Mutating a minibinder against cysteine dioxygenase type I

The target is cysteine dioxygenase type I from Rikenellaceae: MQAIKTPVLADSYPLQPRITEGYEPFFTGLLGFCADATIDEALAARIKTYVQGWLATHPLDAFDRFSDESYLRTYLGRCPRTHWEAIVMSWKAGNRTSIHAHPQFAGYYFADGEFQVEIFEQAGPTALKLANVVRVNGQEGFAAIGHPGRFDNHIHRITCLSATAHSLHVYSDDALRGMTFVRNDSE

The starting binder, our first baseline: MERLRVKYDDEEYIVEKEEDYIRVYHGTDLLGLWKKNANGEPEAVPANGLTKKEAKEIIEKVLRANGLI

Predicted complex (target, then binder):
Amino acid sequence: MQAIKTPVLADSYPLQPRITEGYEPFFTGLLGFCADATIDEALAARIKTYVQGWLATHPLDAFDRFSDESYLRTYLGRCPRTHWEAIVMSWKAGNRTSIHAHPQFAGYYFADGEFQVEIFEQAGPTALKLANVVRVNGQEGFAAIGHPGRFDNHIHRITCLSATAHSLHVYSDDALRGMTFVRNDSE
Amino acid sequence: MERLRVKYDDEEYIVEKEEDYIRVYHGTDLLGLWKKNANGEPEAVPANGLTKKEAKEIIEKVLRANGLI
Repeated sequence: MQAIKTPVLADSYPLQPRITEGYEPFFTGLLGFCADATIDEALAARIKTYVQGWLATHPLDAFDRFSDESYLRTYLGRCPRTHWEAIVMSWKAGNRTSIHAHPQFAGYYFADGEFQVEIFEQAGPTALKLANVVRVNGQEGFAAIGHPGRFDNHIHRITCLSATAHSLHVYSDDALRGMTFVRNDSE
Repeated sequence: MERLRVKYDDEEYIVEKEEDYIRVYHGTDLLGLWKKNANGEPEAVPANGLTKKEAKEIIEKVLRANGLI
């Protein structure tokens, strides 16, 4: 049993996500215009243009690692000062997220494959209402702008329908902090 | 924020402890977060190929063995 071991402060451990070769300048460019910008419709449009323009010449098929148990995250960058992050997600058929919410800005840029997106509205502190179900093909992009400083914005669940798929995600803060919800599917 | 190096079962983990969540790494791989869901229940949010159950088991064991939860 290891219950008697005392944690030791990490003094210089580099907590950097892995980046696939050829994608290193993506996040630097993104951060250059979004890091201190007002999060509004104009910024959302600029991010979409930037991401989709970049994906037009940099397909995500180089992210060729997948998991049968869940989609795989590959971070393109995380800014320690502003918390902006960009992530490539690699999916196999049936990979499915939790029902979850997001920080203020959430951008979803589907590069290839096919997805189902279930969009929920909060009906109470723990209650959800399914508002929409959309089918998304590659090269489509969406963004949602919510309340600053919150992690309960824009609630959805994403399911991969194709054999494989890739998406690029841009968030104004750590997406893993998004509020998660439990839904009884038999009701 | 507190960043800690901890051990469990002869493996090293990095823990980023915040007021309302804890992020856990094994080497450079993000395992997930320990936080509360909308019902106030503790949960592990999995990353990188873990099921929710698998993330809960490893993250919970690592954190409890080191007195962090």

Every structure and outcome here is a computed prediction, and none is a laboratory measurement.

1. How does E19->K/N37->M affect the binder compared with the baseline? Prediction: It probably does far worse. Binder E19 sits in a loop with no lasting target contact, while N37, on strand 4, grazes target M179, T180 and V182. With both mutations the binder cannot be placed reliably, and this trial alone cannot say which is responsible.

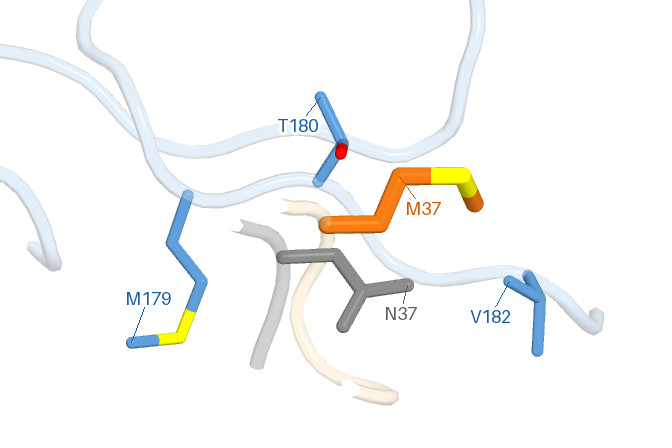
N37->M beside target M179, T180 and V182, with the old side chain gray, the new one orange and target residues blue. The close-ups each come from a single predicted structure, whose polar contacts are dashed; the description keeps to bonds found in a majority of the models.

2. Is binding lower or higher after G27->M/N48->D? Prediction: Much lower, as modelled. Both are binder loop positions: G27 makes no regular contact, and N48 rests against target L72. The variant finds no convincing fit. Losing glycine's flexibility or adding a charge beside a leucine could each be costly, but the two effects are not separated.

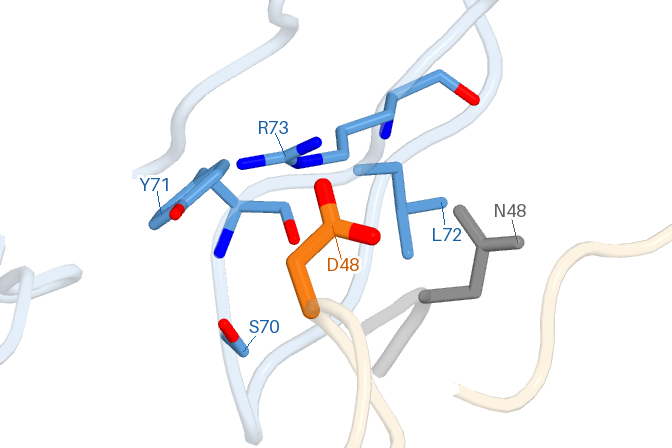
N48->D with target S70, Y71, L72 and R73.

3. Suppose we introduce E2->W/L33->E. What happens to binding? Prediction: It is expected to weaken sharply. Binder E2, on strand 1, has no stable partner, whereas L33, on strand 4, lies against target L176 and R177. Afterward no dependable complex emerges. Pressing a carboxylate against the target's leucine is a plausible cause, though the tryptophan may contribute.

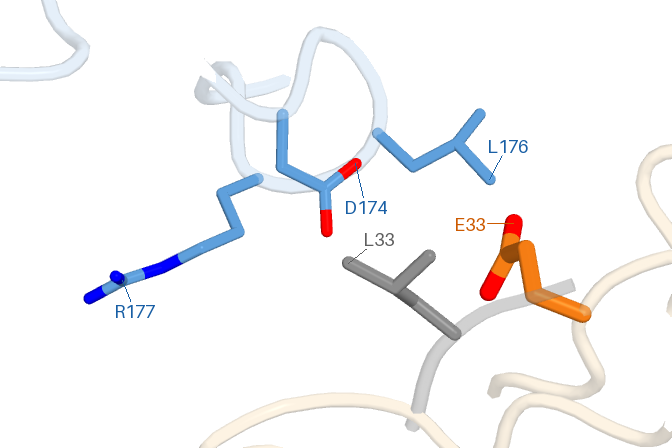
L33->E with target D174, L176 and R177.

4. Is the binder worse than the baseline after N37->M alone? Prediction: Yes, its computed binding is far worse. The asparagine's light touch on target M179, T180 and V182 gives way to an uncertain placement of the whole binder. This mutation could therefore account for trial 1, although such faint contacts do not explain so large a loss.

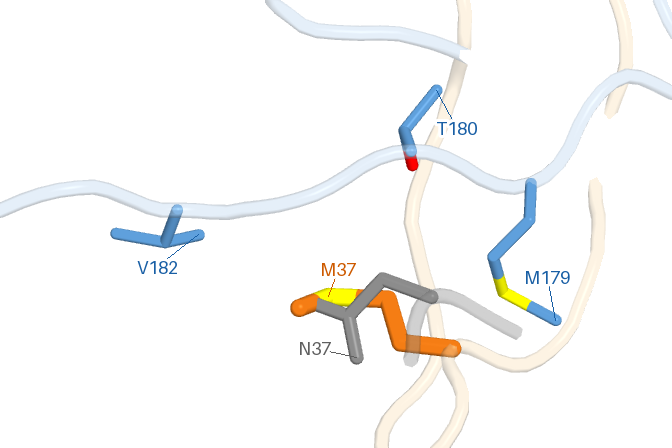
N37->M with target M179, T180 and V182.

5. How does A38->M compare with the baseline? Prediction: It probably underperforms. In its loop, binder A38 nestles against target M179 and F181 and shares a backbone hydrogen bond with target T180. Methionine keeps none of this, and other links go too, including binder K35's hydrogen bond to target G178. A small side chain seems necessary for the backbones to meet.

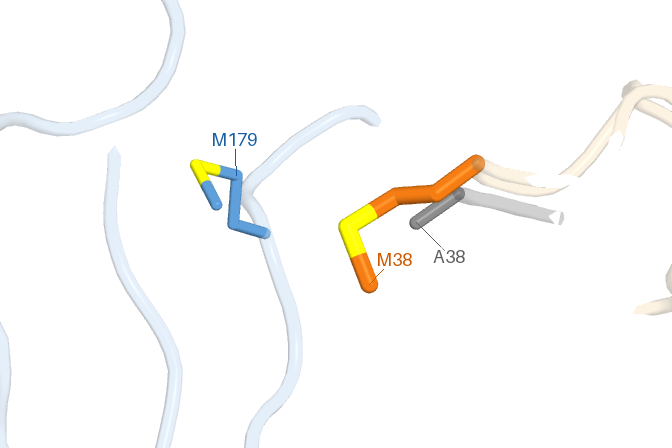
A38->M with target M179.

6. Does D9->H lower or raise binding? Prediction: It lowers modelled binding greatly. Neither residue at this binder loop position holds onto the target. Yet the binder shifts, separating its R3 from target A10 and its L4 from target P7. The effect may be indirect, perhaps through the shape of the loop following strand 1.

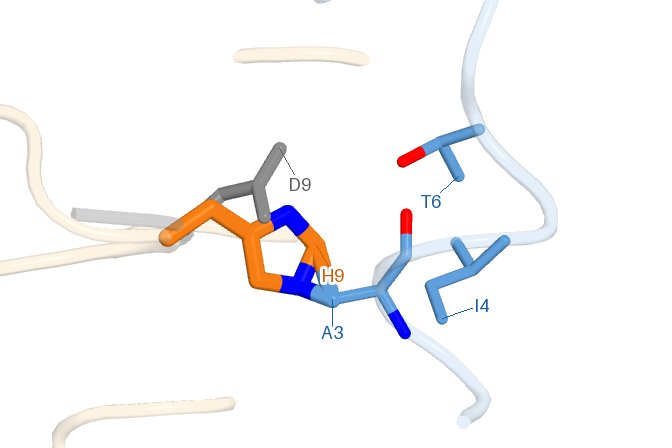
D9->H with target A3, I4 and T6.

7. What happens to binding if we introduce N37->M/G49->N? Prediction: It is expected to improve. Binder M37 now lies against target T180 and V182, which asparagine only skimmed. In the binder's loop, G49 brushed target S67 and E69 through Y71, while N49 brushes L72. Since N37->M alone does badly, the methionine's nonpolar packing apparently pays off only with N49 present; G49->N by itself is untested. Both mutations enter the baseline.

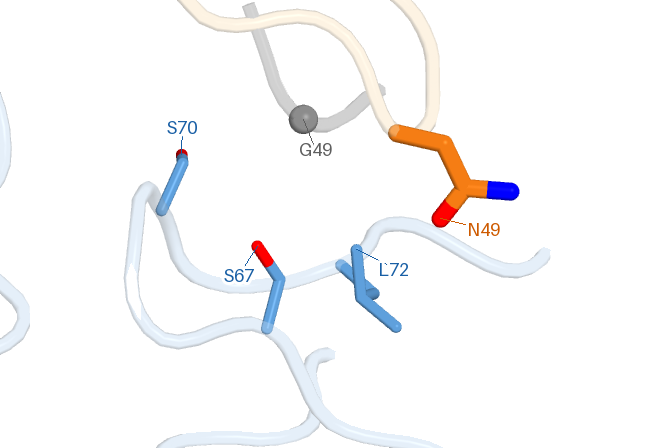
G49->N with target S67, S70 and L72.

8. Does K36->I make this a worse binder? Prediction: Yes, predicted binding is much worse. Binder K36, on strand 4, makes only glancing contact with target M179, yet the isoleucine variant has no reliable docking position. That slight contact does not explain the result.

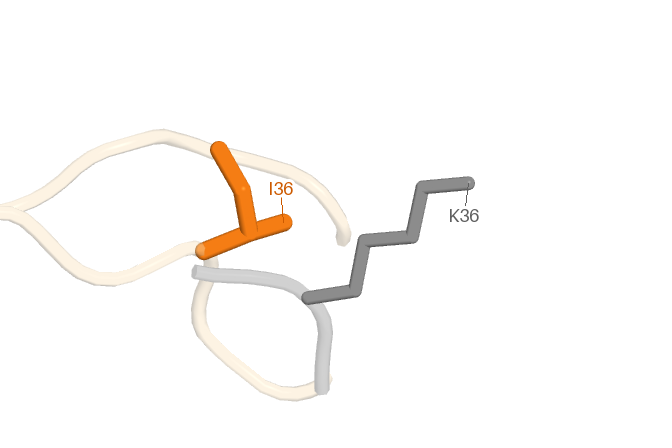
K36->I, with no target residue near enough to draw.

9. How does A47->L fare against the baseline? Prediction: It probably does worse. Binder loop residue A47 lightly touches target R73 and L176, whereas leucine settles against target S70 and Y71. Binder D20 gains a salt bridge to target R177, and binder K35 replaces E43 in hydrogen bonding to target T180. The extra bulk seems to rearrange the interface at a net cost.

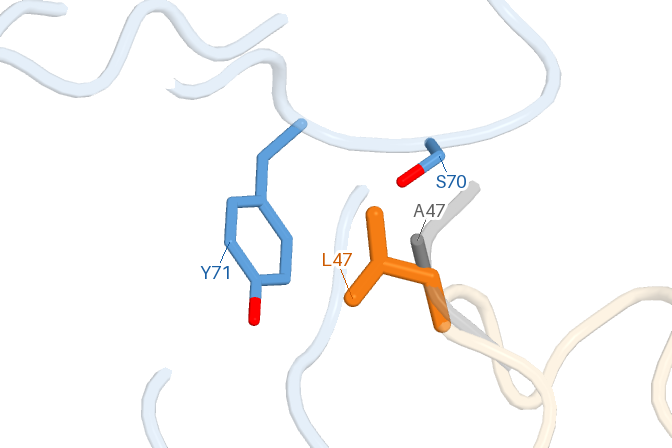
A47->L with target S70 and Y71.

10. Is binding lower or higher after D9->P? Prediction: Far lower, as computed. In this baseline, binder D9 just reaches target Q2; with proline, the binder's position becomes uncertain. Two very different replacements have now fared badly, suggesting that aspartate supports the binder's own loop.

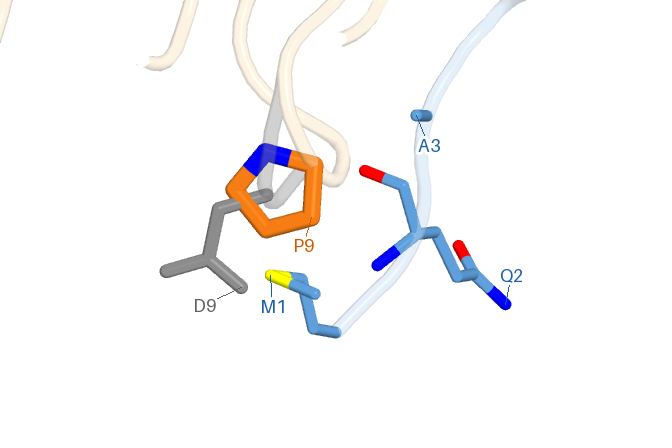
D9->P with target M1, Q2 and A3.

11. Suppose we make A47->M. What becomes of binding? Prediction: It is expected to weaken greatly. Methionine presses against target R73, Y75 and L176, a fuller contact than alanine makes. But the binder moves, and its R3 and R5 lose their backbone hydrogen bonds to target A10 and V8. As with leucine, local packing appears to come at the expense of the wider fit.

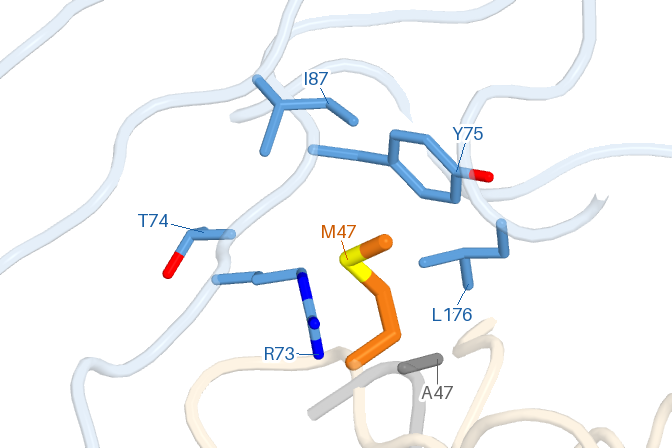
A47->M with target R73, Y75 and L176.

12. Is the binder worse after V45->M? Prediction: No, it is predicted to bind better. On binder strand 5, valine scarcely reaches target L176, while methionine packs against it. Binder N49 also gains a backbone hydrogen bond to target R65. A longer, flexible nonpolar side chain plausibly closes a gap beside the leucine. The baseline takes on this mutation.

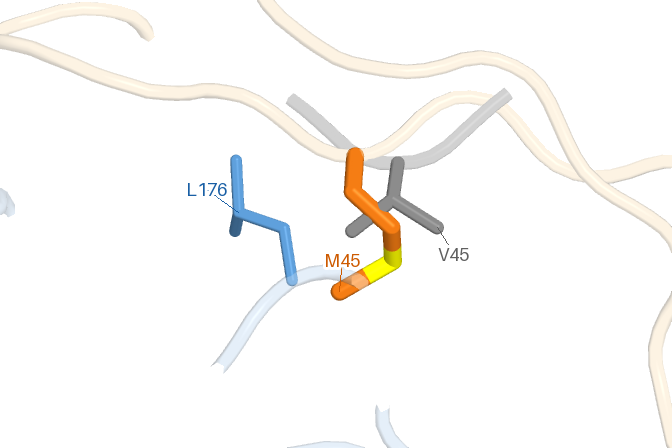
V45->M with target L176.

13. How does N48->E affect the binder relative to the baseline? Prediction: It probably outperforms it. Binder N48 by now hydrogen bonds to the backbone of target R18 and leans on target Y75. Glutamate forms a salt bridge with that arginine, lies against target R73 and Y75, and hydrogen bonds to the latter's backbone. Elsewhere, binder I14 and L30 switch partners to target Y13 and R78, respectively. Charge and reach together likely help; the shorter aspartate of trial 2 is no clean comparison, having come with another mutation on an earlier baseline. E48 is carried forward.

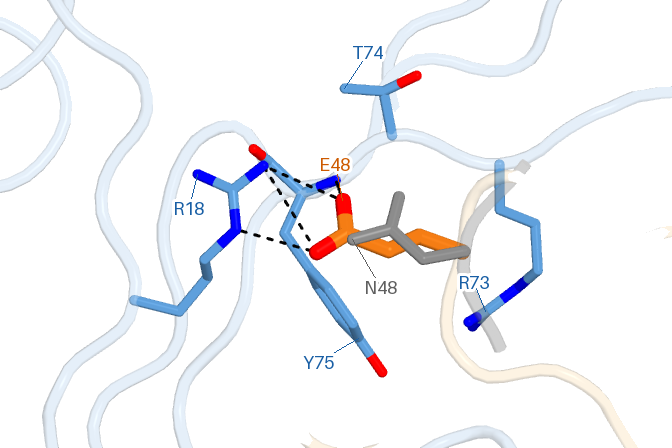
N48->E with target R18, R73, T74 and Y75.

14. Does binding fall or rise with A47->V/L50->R? Prediction: Modelled binding falls steeply. Binder A47 now touches target Y75 and hydrogen bonds through its backbone to target R73, while its loop neighbor L50 skims target L72. After mutation, valine only grazes L72 and arginine finds no lasting partner. The binder shifts, and its E43 loses the hydrogen bond to target T180. Crowding at position 47 would fit trials 9 and 11, but the arginine may share the blame.

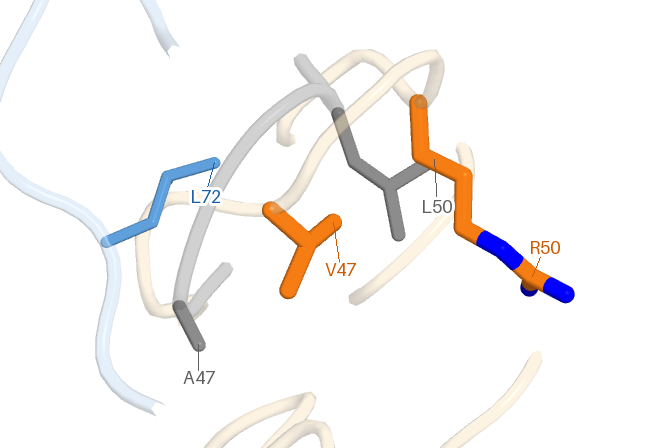
A47->V/L50->R with target L72.

15. What happens to binding with T51->L/A65->L? Prediction: It is expected to be far weaker. Binder loop residue T51 rests on target E69 and hydrogen bonds to it, while A65, in the binder's helix, has no consistent contact. The variant yields no trustworthy arrangement. Leucine lacks threonine's hydroxyl, which may matter, but added bulk in the helix could also disturb the fold.

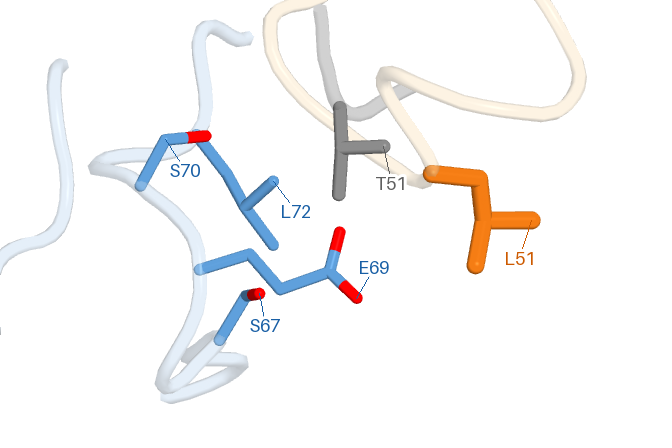
T51->L with target S67, E69, S70 and L72.

The best design overall carries N37->M/V45->M/N48->E/G49->N. It is predicted to be far better than the start, and its interface is modelled with confidence.

Its sequence: MERLRVKYDDEEYIVEKEEDYIRVYHGTDLLGLWKKMANGEPEAMPAENLTKKEAKEIIEKVLRANGLI

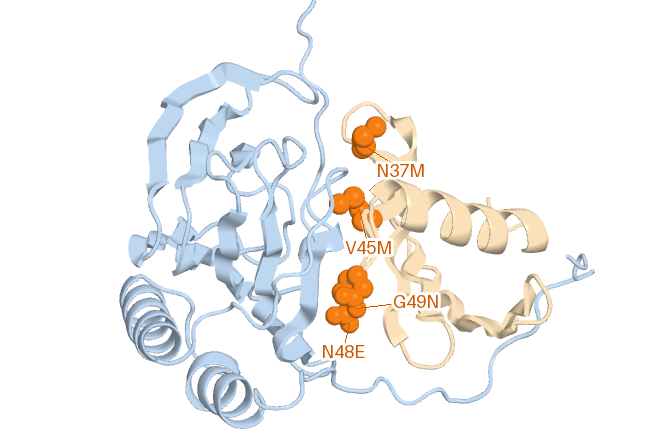
The final complex, with the target pale blue, the binder pale orange and the side chains changed from the start as orange spheres.

What, then, does this target want? Along target residues 174 to 182, the predictions favor nonpolar packing flanked by polar links. Binder L33 and M45 cover target L176, a small A38 meets target M179 and F181, and M37, favored only alongside N49, lies on target T180 and V182. Around them, binder R23 pairs with target D174, binder K35 bonds to the target backbone at L176 and G178, and binder E43 bonds to target T180.

In the binder's loop from 47 to 51, the predictions favor a small A47 beside target Y75, a long acidic E48 for target R18, and polar N49 and T51 to hydrogen bond with target R65 and E69. They disfavor extra bulk at binder positions 38 and 47, as well as the replacements tried for binder D9 and K36, which seem to matter despite hardly meeting the target.